An aspartate held out on a loop is the most distinctive feature of this site: a lone negative charge beside a greasy patch of isoleucines and a tryptophan. It belongs to a glutaredoxin from Gammaproteobacteria, one of a family of small proteins that handle thiol redox chemistry; the sequence may be one domain of a longer protein. The binder is an antibody Fv, a heavy and a light variable domain.

Target sequence: MPRYILDESKIHPRIQSTVENSFREVVEEVISMVEKEPVVVIGMAGNPNCKRACKILDKQKKAYRYVEYGSYLKEWRKRNALKMWTGWKTFPMVFIDGILIGGAEDLKKWGQGE

Starting design, VH then VL: VH: EVQLQESGPSLVKPSQTLSLTCSVTGDSDNFVSWNWIRKFPGNKLEYMGYIIFGEYTRYNPSLESRISITRDTSKNQYYLQLNSVTTEDTATYFCARQDVFTLDLYWGQGTTLTVSS VL: QAVVTQESALTTSPGETVTLTCRSSTGPEALRHYLNWVQEKPDHLFTGLIGGTSNRIPGVPARFSGSLIGDKAALTITGAQTEDEAIYFCALLYNRLWVFGGGTKLTVL

Structure prediction before any mutation:
């Protein structure tokens, strides 16, 4: 079953442009990045799970792309746009082969043979 | 030490479905994709597609209507199906393990399949 | 869409340095990071040599190196050996799918 997303027909035409364009450039930036790069981690500064995810990947001794969108007090609107786009409510967001596999705990599980 | 071994029939009739198995031993690293590649007579290589995370696939557009790559996690095996084969599908078929970070490919031994009446 | 082009054949001698090249119809940008080199020996023995354009795969002899030369990717064998006689393919990752060149037959005499 797909996650609940409000049907476009239920968004009044007067506000449809605002909804469509709210931080659209941020989402498009990440979409482009995850389609281009083999492994992408989207995070935020000062987040223990972002550090944990990077530590797991650093043990692989292989390249990945890490991008931060602010910290607790900075750029929270950009992070909200990314959460609304993916449906993933926390950081990090780990993408492998353009596929969101989850956060640090999910990355750990995949590394352990799940 | 990871080893890849392709297996399946050596002869298939036109219009039938080609089915090959890749059996994997040794390593259980899950940061990999499982790929199929074929080599035609005349030394031309064609990348066919891959499966990652057991269920996400991407296929060469030239084969997309006919190809299926699947996984059986209980047997550590990966499968290639190619429908409606013709003599032009005669080739040596390889499975290959790809590291998701470096994109390095590690090839199996290959299995030759002939499509003939 | 993408077409990958290689020399059809090259001849070298033991101890010589030889360079194989690989060009993409998509231009040189993808060659910077997404070009692999693979060696084929009899009977269908495929061995990866270079990943990510320039990174030697673990276990590959140091005489093999990958680089960019102008708008082409290059595989250089410094001090070729008789066992290096093989077919060498380059492979470009394009839209998450590999595109192979036609292969270069290297003869070592």
């Amino acid at each position: 079953m797909p996650r609940y997303i409000l049907d476009e027909s239920k968004i009044h035409p007067r506000i449809q442009s605002t909804v469509e364009n709210s931080f659209r450039e941020v989402v498009e930036e990440v979409i482009s990045m995850v389609e281009k790069e083999p492994v992408v981690v989207i995070g935020m500064a000062g987040n223990p799970n972002c550090k944990r995810a990077c530590k797991i990947l650093d043990k692989q001794k292989k390249a990945y792309r890490y991008v931060e969108y602010g910290s607790y007090l900075k750029e929270w609107r950009k992070r909200n746009a990314l959460k609304m786009w993916t449906g993933w409510k926390t950081f990090p967001m780990v993408f492998i082969d353009g596929i969101l596999i989850g956060g640090a705990e999910d990355l750990k599980k995949w590394g352990q043979g799940e | 030490e990871v080893q890849l071994q392709e297996s399946g029939p050596s002869l298939v009739k036109p219009s039938q479905t080609l089915s090959l198995t890749c059996s994997v031993t040794g390593d259980s690293d899950n940061f990999v994709s499982w790929n199929w590649i074929r080599k035609f007579p005349g030394n031309k290589l064609e990348y066919m597609g891959y499966i990652i995370f057991g269920e996400y696939t991407r296929y060469n557009p030239s084969l997309e209507s006919r190809i299926s790559i699947t996984r059986d996690t209980s047997k550590n095996q990966y499968y290639l199906q190619l429908n409606s084969v013709t003599t032009e599908d005669t080739a040596t078929y390889f499975c290959a393990r790809q590291d998701v970070f470096t994109l390095d490919l590690y090839w199996g031994q290959g299995t030759t399949l002939t499509v003939s009446s | 869409q993408a077409v990958v082009t290689q020399e059809s054949a090259l001849t070298t001698s033991p101890g010589e340095t030889v360079t194989l090249t690989c060009r993409s119809s998509t231009g040189p940008e993808a060659l910077r990071h997404y070009l692999n080199w693979v060696q084929e020996k009899p009977d269908h023995l495929f061995t990866g040599l270079i990943g990510g354009t320039s990174n030697r795969i673990p276990g590959v002899p140091a005489r093999f190196s990958g680089s960019l030369i102008g708008d082409k990717a290059a595989l250089t064998i410094t001090g070729a050996q008789t066992e290096d006689e093989a077919i060498y393919f380059c492979a470009l990752l394009y839209n998450r799918l590999w595109v192979f060149g036609g292969g270069t037959k290297l003869t070592v005499l």

Residues are numbered sequentially along each chain, not by an antibody scheme. Binder residues carry the prefix H: or L:, and residues without a prefix are the target's. The structures and the outcomes are all computed, not measured, and may be mistaken.

The aspartate is D97. In the starting design H:Y50 hydrogen-bonds to it, L:R96 forms a salt bridge with it, and H:I52 rests against it. H:F31 and H:F53 cover the greasy patch of I96, I99, I101, L107 and W110. H:F101 reaches V39 and L57, with H:D99 paired to K62 nearby. L:Y34 hydrogen-bonds to the backbone of K36. This is the first working design.

## H:F101E + H:T102L + L:R96K

H:F101 lies in CDR-H3 against V39, L57, Q60 and K62, and H:T102 beside it touches K62. L:R96, in CDR-L3, bonds to D97 and to the backbone of V34. The triple mutant is set against the working design, and its predicted binding to the target is far inferior, so the working design stays. The model finds no trustworthy placement for any of the three new side chains. Glutamate probably suits V39 and L57 poorly, being charged where phenylalanine was greasy, but the three swaps cannot be separated.

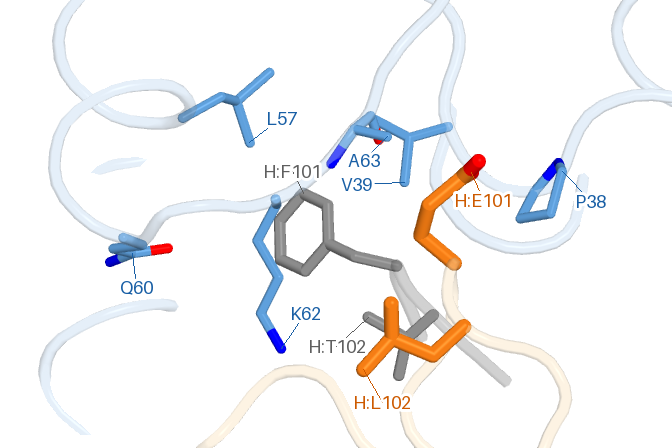
H:F101E and H:T102L near P38, V39, L57, Q60, K62 and A63, with the old side chains gray, the new ones orange and the target's residues blue. Here and below, any dashes link polar atoms that lie close in one sampled model; only those that persist from model to model count as bonds in the text.

## H:I52L + H:Y56H

Both positions are in CDR-H2. H:I52 sits against D97, and H:Y56 covers I99. Judged against the working design, this mutant's modelled hold on the target is much looser, and nothing is carried forward. Neither new side chain is placed with confidence. Histidine is smaller and more polar than tyrosine, which may cost cover over I99, but leucine is so close to isoleucine that the contacts do not explain so large a drop.

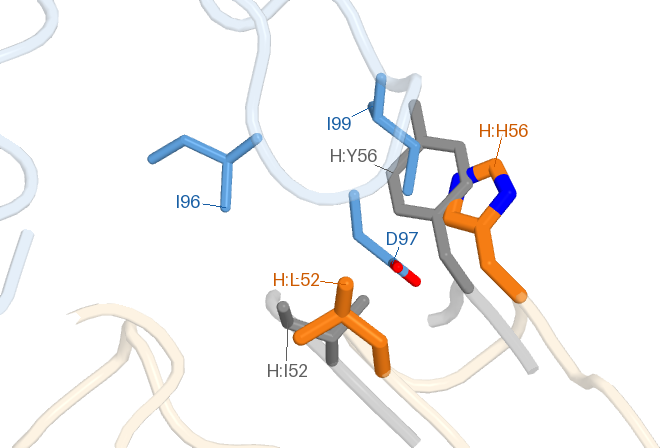
H:I52L and H:Y56H beside I96, D97 and I99.

## H:N30T + L:R96K

H:N30, in CDR-H1, touches G113, while L:R96 holds D97 as before. If the binder takes on both swaps, its engagement with the target will likely be impaired, and the working design is kept. H:T30 hydrogen-bonds to the backbone of W110 and touches G113 and E114. L:K96 keeps the salt bridge with D97 but trades the bond to that residue's backbone for one to E35's. H:R58 gains a salt bridge with E35, while H:D99 no longer packs against K62. With the charge retained and new bonds formed, the contacts give no clear reason for the loss.

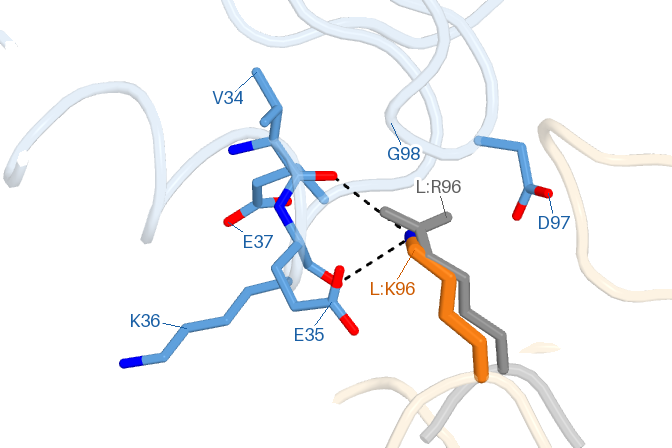
L:R96K among V34, E35, K36, E37, D97 and G98.

## H:Y50F + H:F101L + L:R96S

H:Y50 hydrogen-bonds to D97 from CDR-H2, L:R96 forms a salt bridge with it, and H:F101 fills the space by V39 and L57. Under these three swaps, binding to the target is predicted to be far worse, and the working design is unchanged. None of the new side chains settles into a reliable position. Phenylalanine lacks tyrosine's hydroxyl and serine lacks arginine's charge, so D97 probably loses both of its polar partners at once. The share owed to H:F101L is unknown.

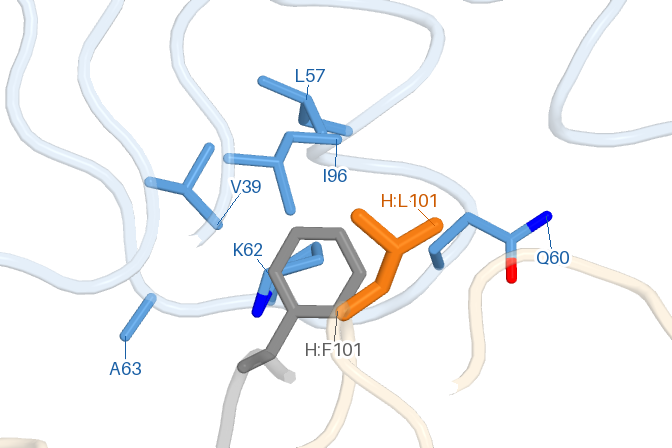
H:F101L near V39, L57, Q60, K62, A63 and I96.

## H:F31I + H:T102H

H:F31 spreads from CDR-H1 over Q60, I96, L107, W110 and G111, and H:T102 touches K62. This mutant is set against the working design, and its computed binding to the target is found to be inferior, so the working design remains. H:I31 reaches only I96 and W110. H:H102 gains a hydrogen bond to K62 and H:R58 a salt bridge with E35, but H:Y50 loses its bond to D97. Isoleucine is smaller than phenylalanine and not aromatic, so it probably covers less of the greasy patch, though the histidine may also contribute.

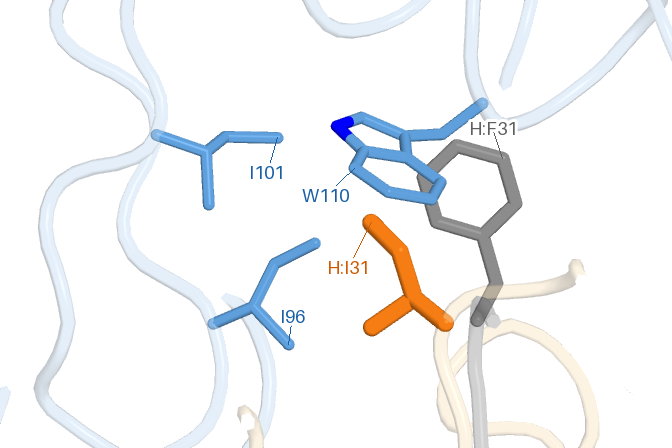
H:F31I against I96, I101 and W110, with the old binder laid onto the new pose.

## H:N30V

This swap stands alone. H:N30 touches G113 at the edge of the site. Judged against the working design, the mutant's hold on the target is expected to be looser, and the swap is dropped. H:V30 has no dependable placement. A polar side chain may suit this edge better than a greasy one, but the single contact with G113 explains little.

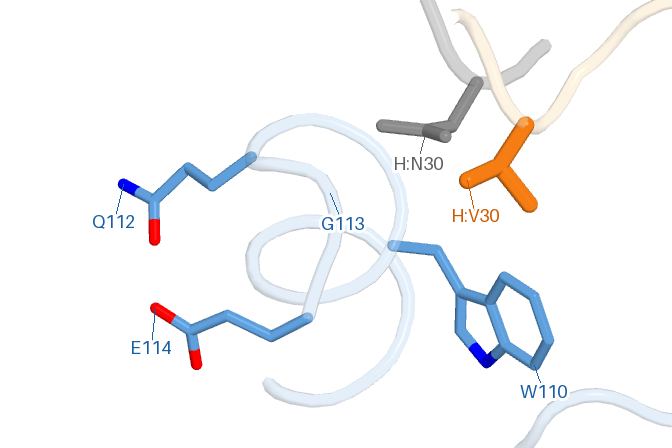
H:N30V near W110, Q112, G113 and E114.

## H:F53L + H:T102W + L:R96N

H:F53, in CDR-H2, packs against I96, I99, I101 and W110. H:T102 touches K62, and L:R96 pairs with D97. If the binder takes on all three swaps, its engagement with the target will likely be severely impaired, and the working design stands. The model places none of the replacements convincingly. Leucine is smaller than phenylalanine and asparagine carries no charge, so both the greasy patch and D97 may be served less well; which swap matters most cannot be told.

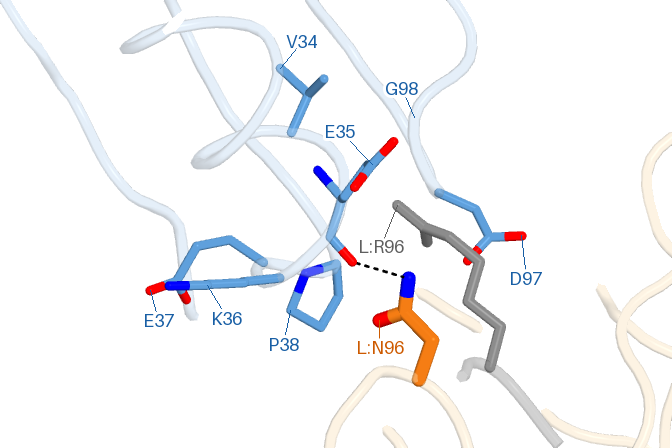
L:R96N among V34, E35, K36, E37, P38, D97 and G98.

## H:V100I + H:F101W + L:Y34F

H:V100 touches I96 and H:F101 lies against V39, L57, Q60 and K62, while L:Y34, in CDR-L1, hydrogen-bonds to the backbone of K36. Under this triple swap, predicted binding to the target is far worse, and the working design is retained. No new side chain has a pose worth trusting. Tryptophan is bulkier than phenylalanine and may not fit beside V39 and L57, but the other two swaps could share the blame.

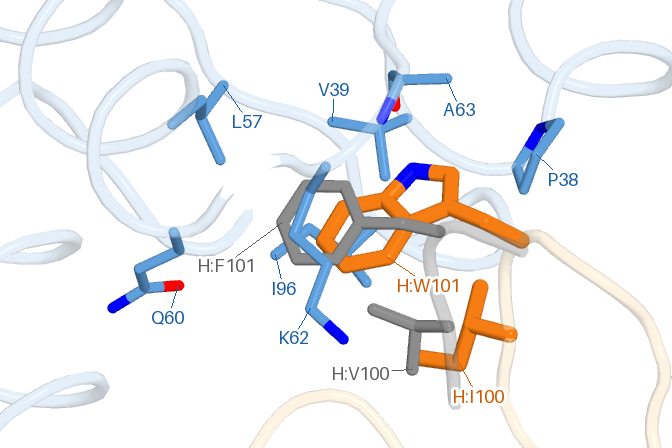
H:F101W and H:V100I near P38, V39, L57, Q60, K62, A63 and I96.

## H:Y50K

Again one swap is tested alone. H:Y50 packs against D97 and hydrogen-bonds to it. The mutant is set against the working design, and its modelled binding to the target is found to be superior, so H:K50 joins the working design. Lysine forms a salt bridge with D97, and H:R58 gains one with E35. H:F101 now also touches I96, while H:D99 no longer packs against K62 and L:Y34 loses its bond to K36. Putting a positive charge opposite the aspartate's negative one is the likely gain.

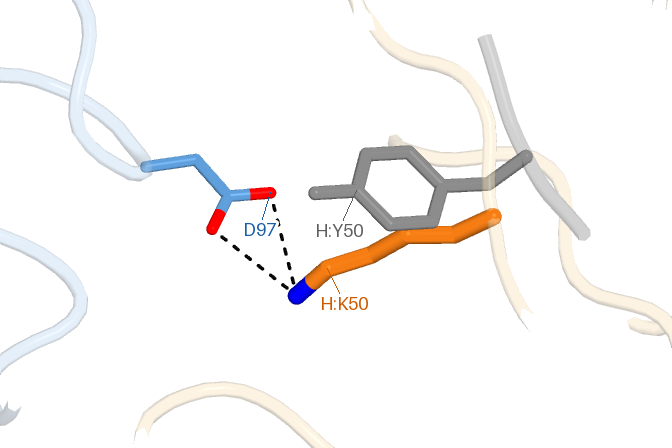
H:Y50K facing D97.

## H:N30T

In the new working design H:N30 hydrogen-bonds to the backbone of W110 and packs against W110 and G113. Judged against that design, the mutant's hold on the target is predicted to be neither firmer nor looser, and asparagine is kept. H:T30 touches only W110. The lost hydrogen bond therefore seems to carry little weight, and threonine, also small and polar, appears to be an adequate substitute.

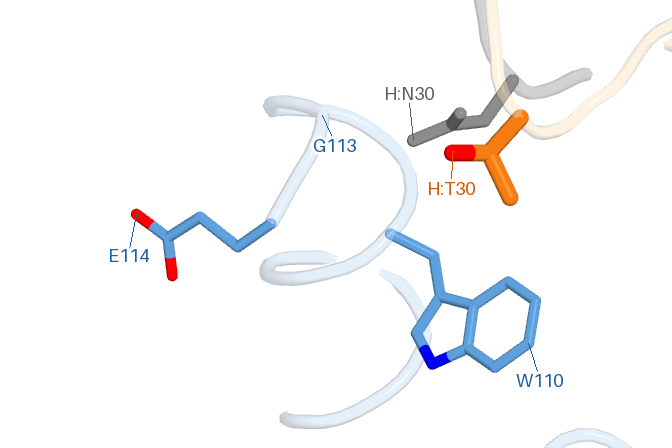
H:N30T near W110, G113 and E114.

## H:F101L + L:N95Y

H:F101 now packs against V39, L57, K62 and I96. L:N95, in CDR-L3, makes only slight contact with E35 and K36. If the binder takes on both swaps, its engagement with the target will likely be enhanced, and both enter the working design. H:L101 keeps only K62, whereas L:Y95 packs firmly against E35 and K36, and L:Y34 gains A63. The larger, aromatic tyrosine plausibly outweighs what the leucine gives up, though the pair was not split.

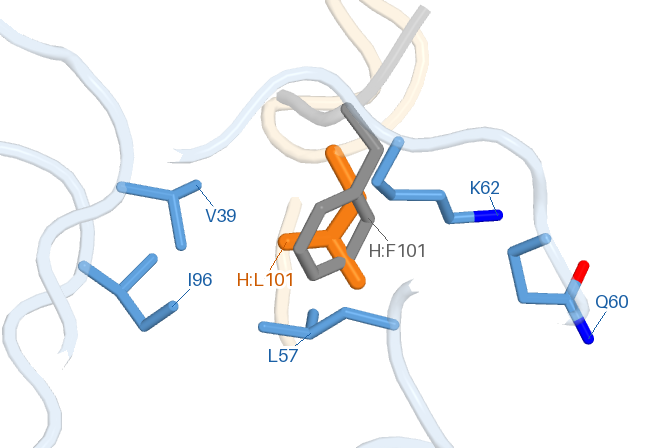
H:F101L near V39, L57, Q60, K62 and I96.

## H:F31Y + L:Y95I

H:F31 covers I96, I101, L107 and W110, and L:Y95 covers E35 and K36. Under these swaps, binding to the target is computed to be worse, and the working design is untouched. H:Y31 gains hydrogen bonds to the backbone of L107 and G111 but no longer packs against I96 or I101. L:I95 keeps E35 and loses K36. The new bonds apparently do not repay the lost greasy and aromatic contact, although neither swap is isolated.

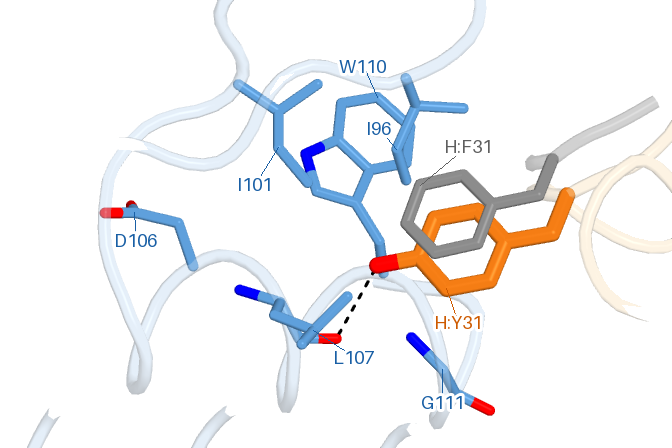
H:F31Y near I96, I101, D106, L107, W110 and G111.

## H:L101F + L:Y34L + L:R96L

H:L101 touches only K62, and this swap restores the original phenylalanine. L:Y34 hydrogen-bonds to E37 and packs against E37, P38 and A63. L:R96 forms salt bridges with E35 and D97. The mutant is set against the working design, and its predicted binding to the target is superior, so all three swaps are carried forward. H:F101 regains V39, L57 and I96. L:L34 rests on P38, and L:L96 packs along E35, K36, E37, P38 and D97. H:R58 turns from E35 to D97, joining H:K50 there. With those two charges serving D97, a greasy residue at L:96 may be affordable, but credit belongs to the trio.

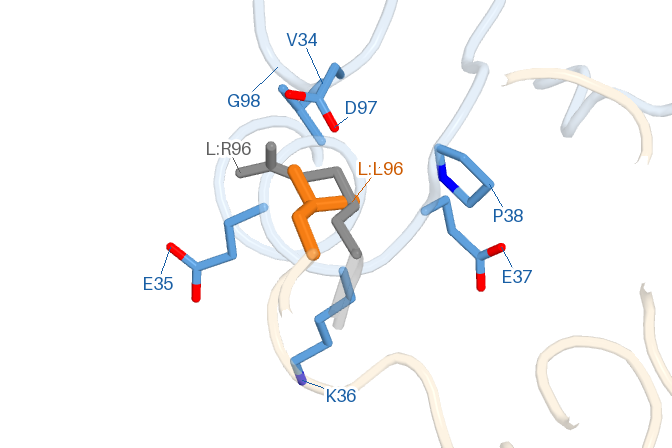
L:R96L among V34, E35, K36, E37, P38, D97 and G98.

## H:K50H + H:F53W + L:L96Y

H:K50 forms a salt bridge with D97, H:F53 covers I96, I99, I101 and W110, and L:L96 runs from E35 to P38 and D97. Judged against the working design, this mutant's modelled hold on the target is much looser, and the working design stays. H:H50 still hydrogen-bonds to D97, H:W53 keeps every contact of the phenylalanine, and L:Y96 bonds to the backbone of V34 but leaves K36, E37 and P38. Losing lysine's salt bridge may hurt, yet the contacts do not account for the size of the fall.

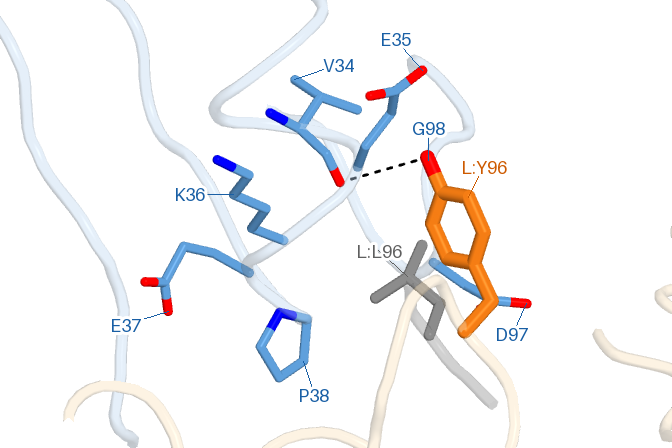
L:L96Y among V34, E35, K36, E37, P38, D97 and G98.

## L:L96D

L:L96 alone changes here, from its place against E35, K36, E37, P38 and D97. If the binder takes on this swap, its engagement with the target will likely be severely impaired, and leucine is kept. The aspartate has no reliable pose. Three of the surrounding target residues are acids, so repulsion between like charges is the probable cause.

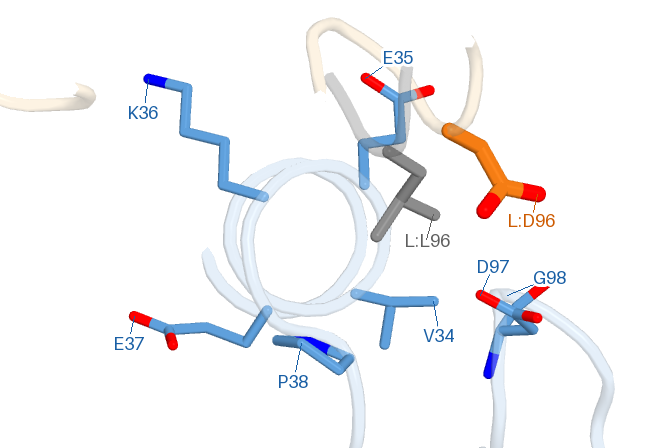
L:L96D among V34, E35, K36, E37, P38, D97 and G98.

## H:I52A + H:Y56H + L:L96A

H:I52 packs against D97, H:Y56 against I99, and L:L96 against the stretch from E35 to P38 as well as D97. Under these swaps, binding to the target is predicted to be far worse, and the working design is kept. H:A52 scarcely reaches D97, while H:H56 still covers I99. L:A96 keeps only a backbone-to-backbone hydrogen bond with E35. H:F31 also loses L107 and G111. Alanine's small side chain probably leaves too little contact at one or both positions.

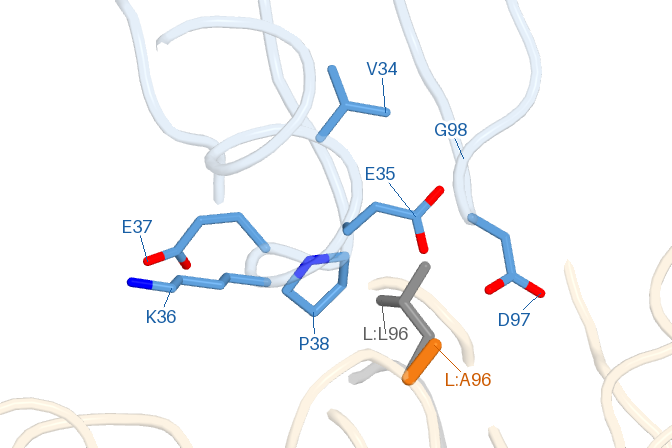
L:L96A among V34, E35, K36, E37, P38, D97 and G98.

## The final design

The best design overall is the one reached with H:L101F + L:Y34L + L:R96L. It differs from the start by H:Y50K, L:Y34L, L:N95Y and L:R96L, and is predicted to bind far better than the start.

Final design, VH then VL: VH: EVQLQESGPSLVKPSQTLSLTCSVTGDSDNFVSWNWIRKFPGNKLEYMGKIIFGEYTRYNPSLESRISITRDTSKNQYYLQLNSVTTEDTATYFCARQDVFTLDLYWGQGTTLTVSS VL: QAVVTQESALTTSPGETVTLTCRSSTGPEALRHLLNWVQEKPDHLFTGLIGGTSNRIPGVPARFSGSLIGDKAALTITGAQTEDEAIYFCALLYYLLWVFGGGTKLTVL

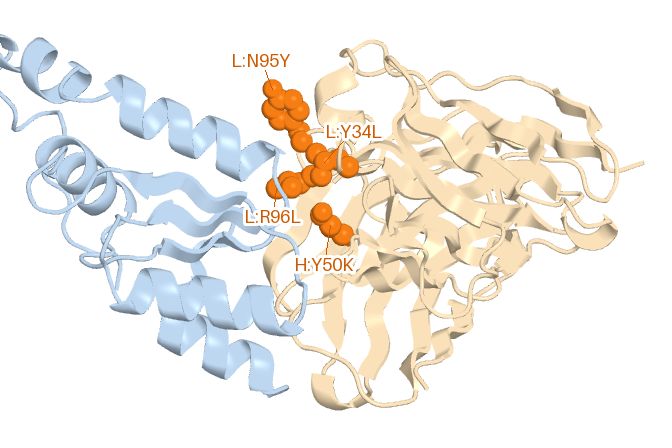
The whole final complex, with the target pale blue, the binder pale orange and the side chains that differ from the start shown as orange spheres.

## What this target wants from a binder

The predictions favor a positive charge facing D97. Lysine at H:50 is the clearest case, since it was tested alone, and H:R58 supports it in the final model. Phenylalanine and histidine at H:50 appeared only in losing combinations.

The greasy patch of I96, I99, I101, L107 and W110 favors the phenylalanines at H:31 and H:53; every replacement tried at either lost ground, though always alongside other swaps. Phenylalanine also looks best at H:101, near V39 and L57. Leucine there is less certain, having appeared in one losing and one winning combination. At the edge, H:30 accepts asparagine or threonine but not, it seems, valine.

Along E35 to P38, the light chain is favored with a broad aromatic at L:95 and leucines at L:34 and L:96, though each of these arrived with other swaps. The firmest warning is against an acid at L:96, among E35, E37 and D97. Very small side chains at H:52 and L:96 also look unwise, with the doubt that they were tried together.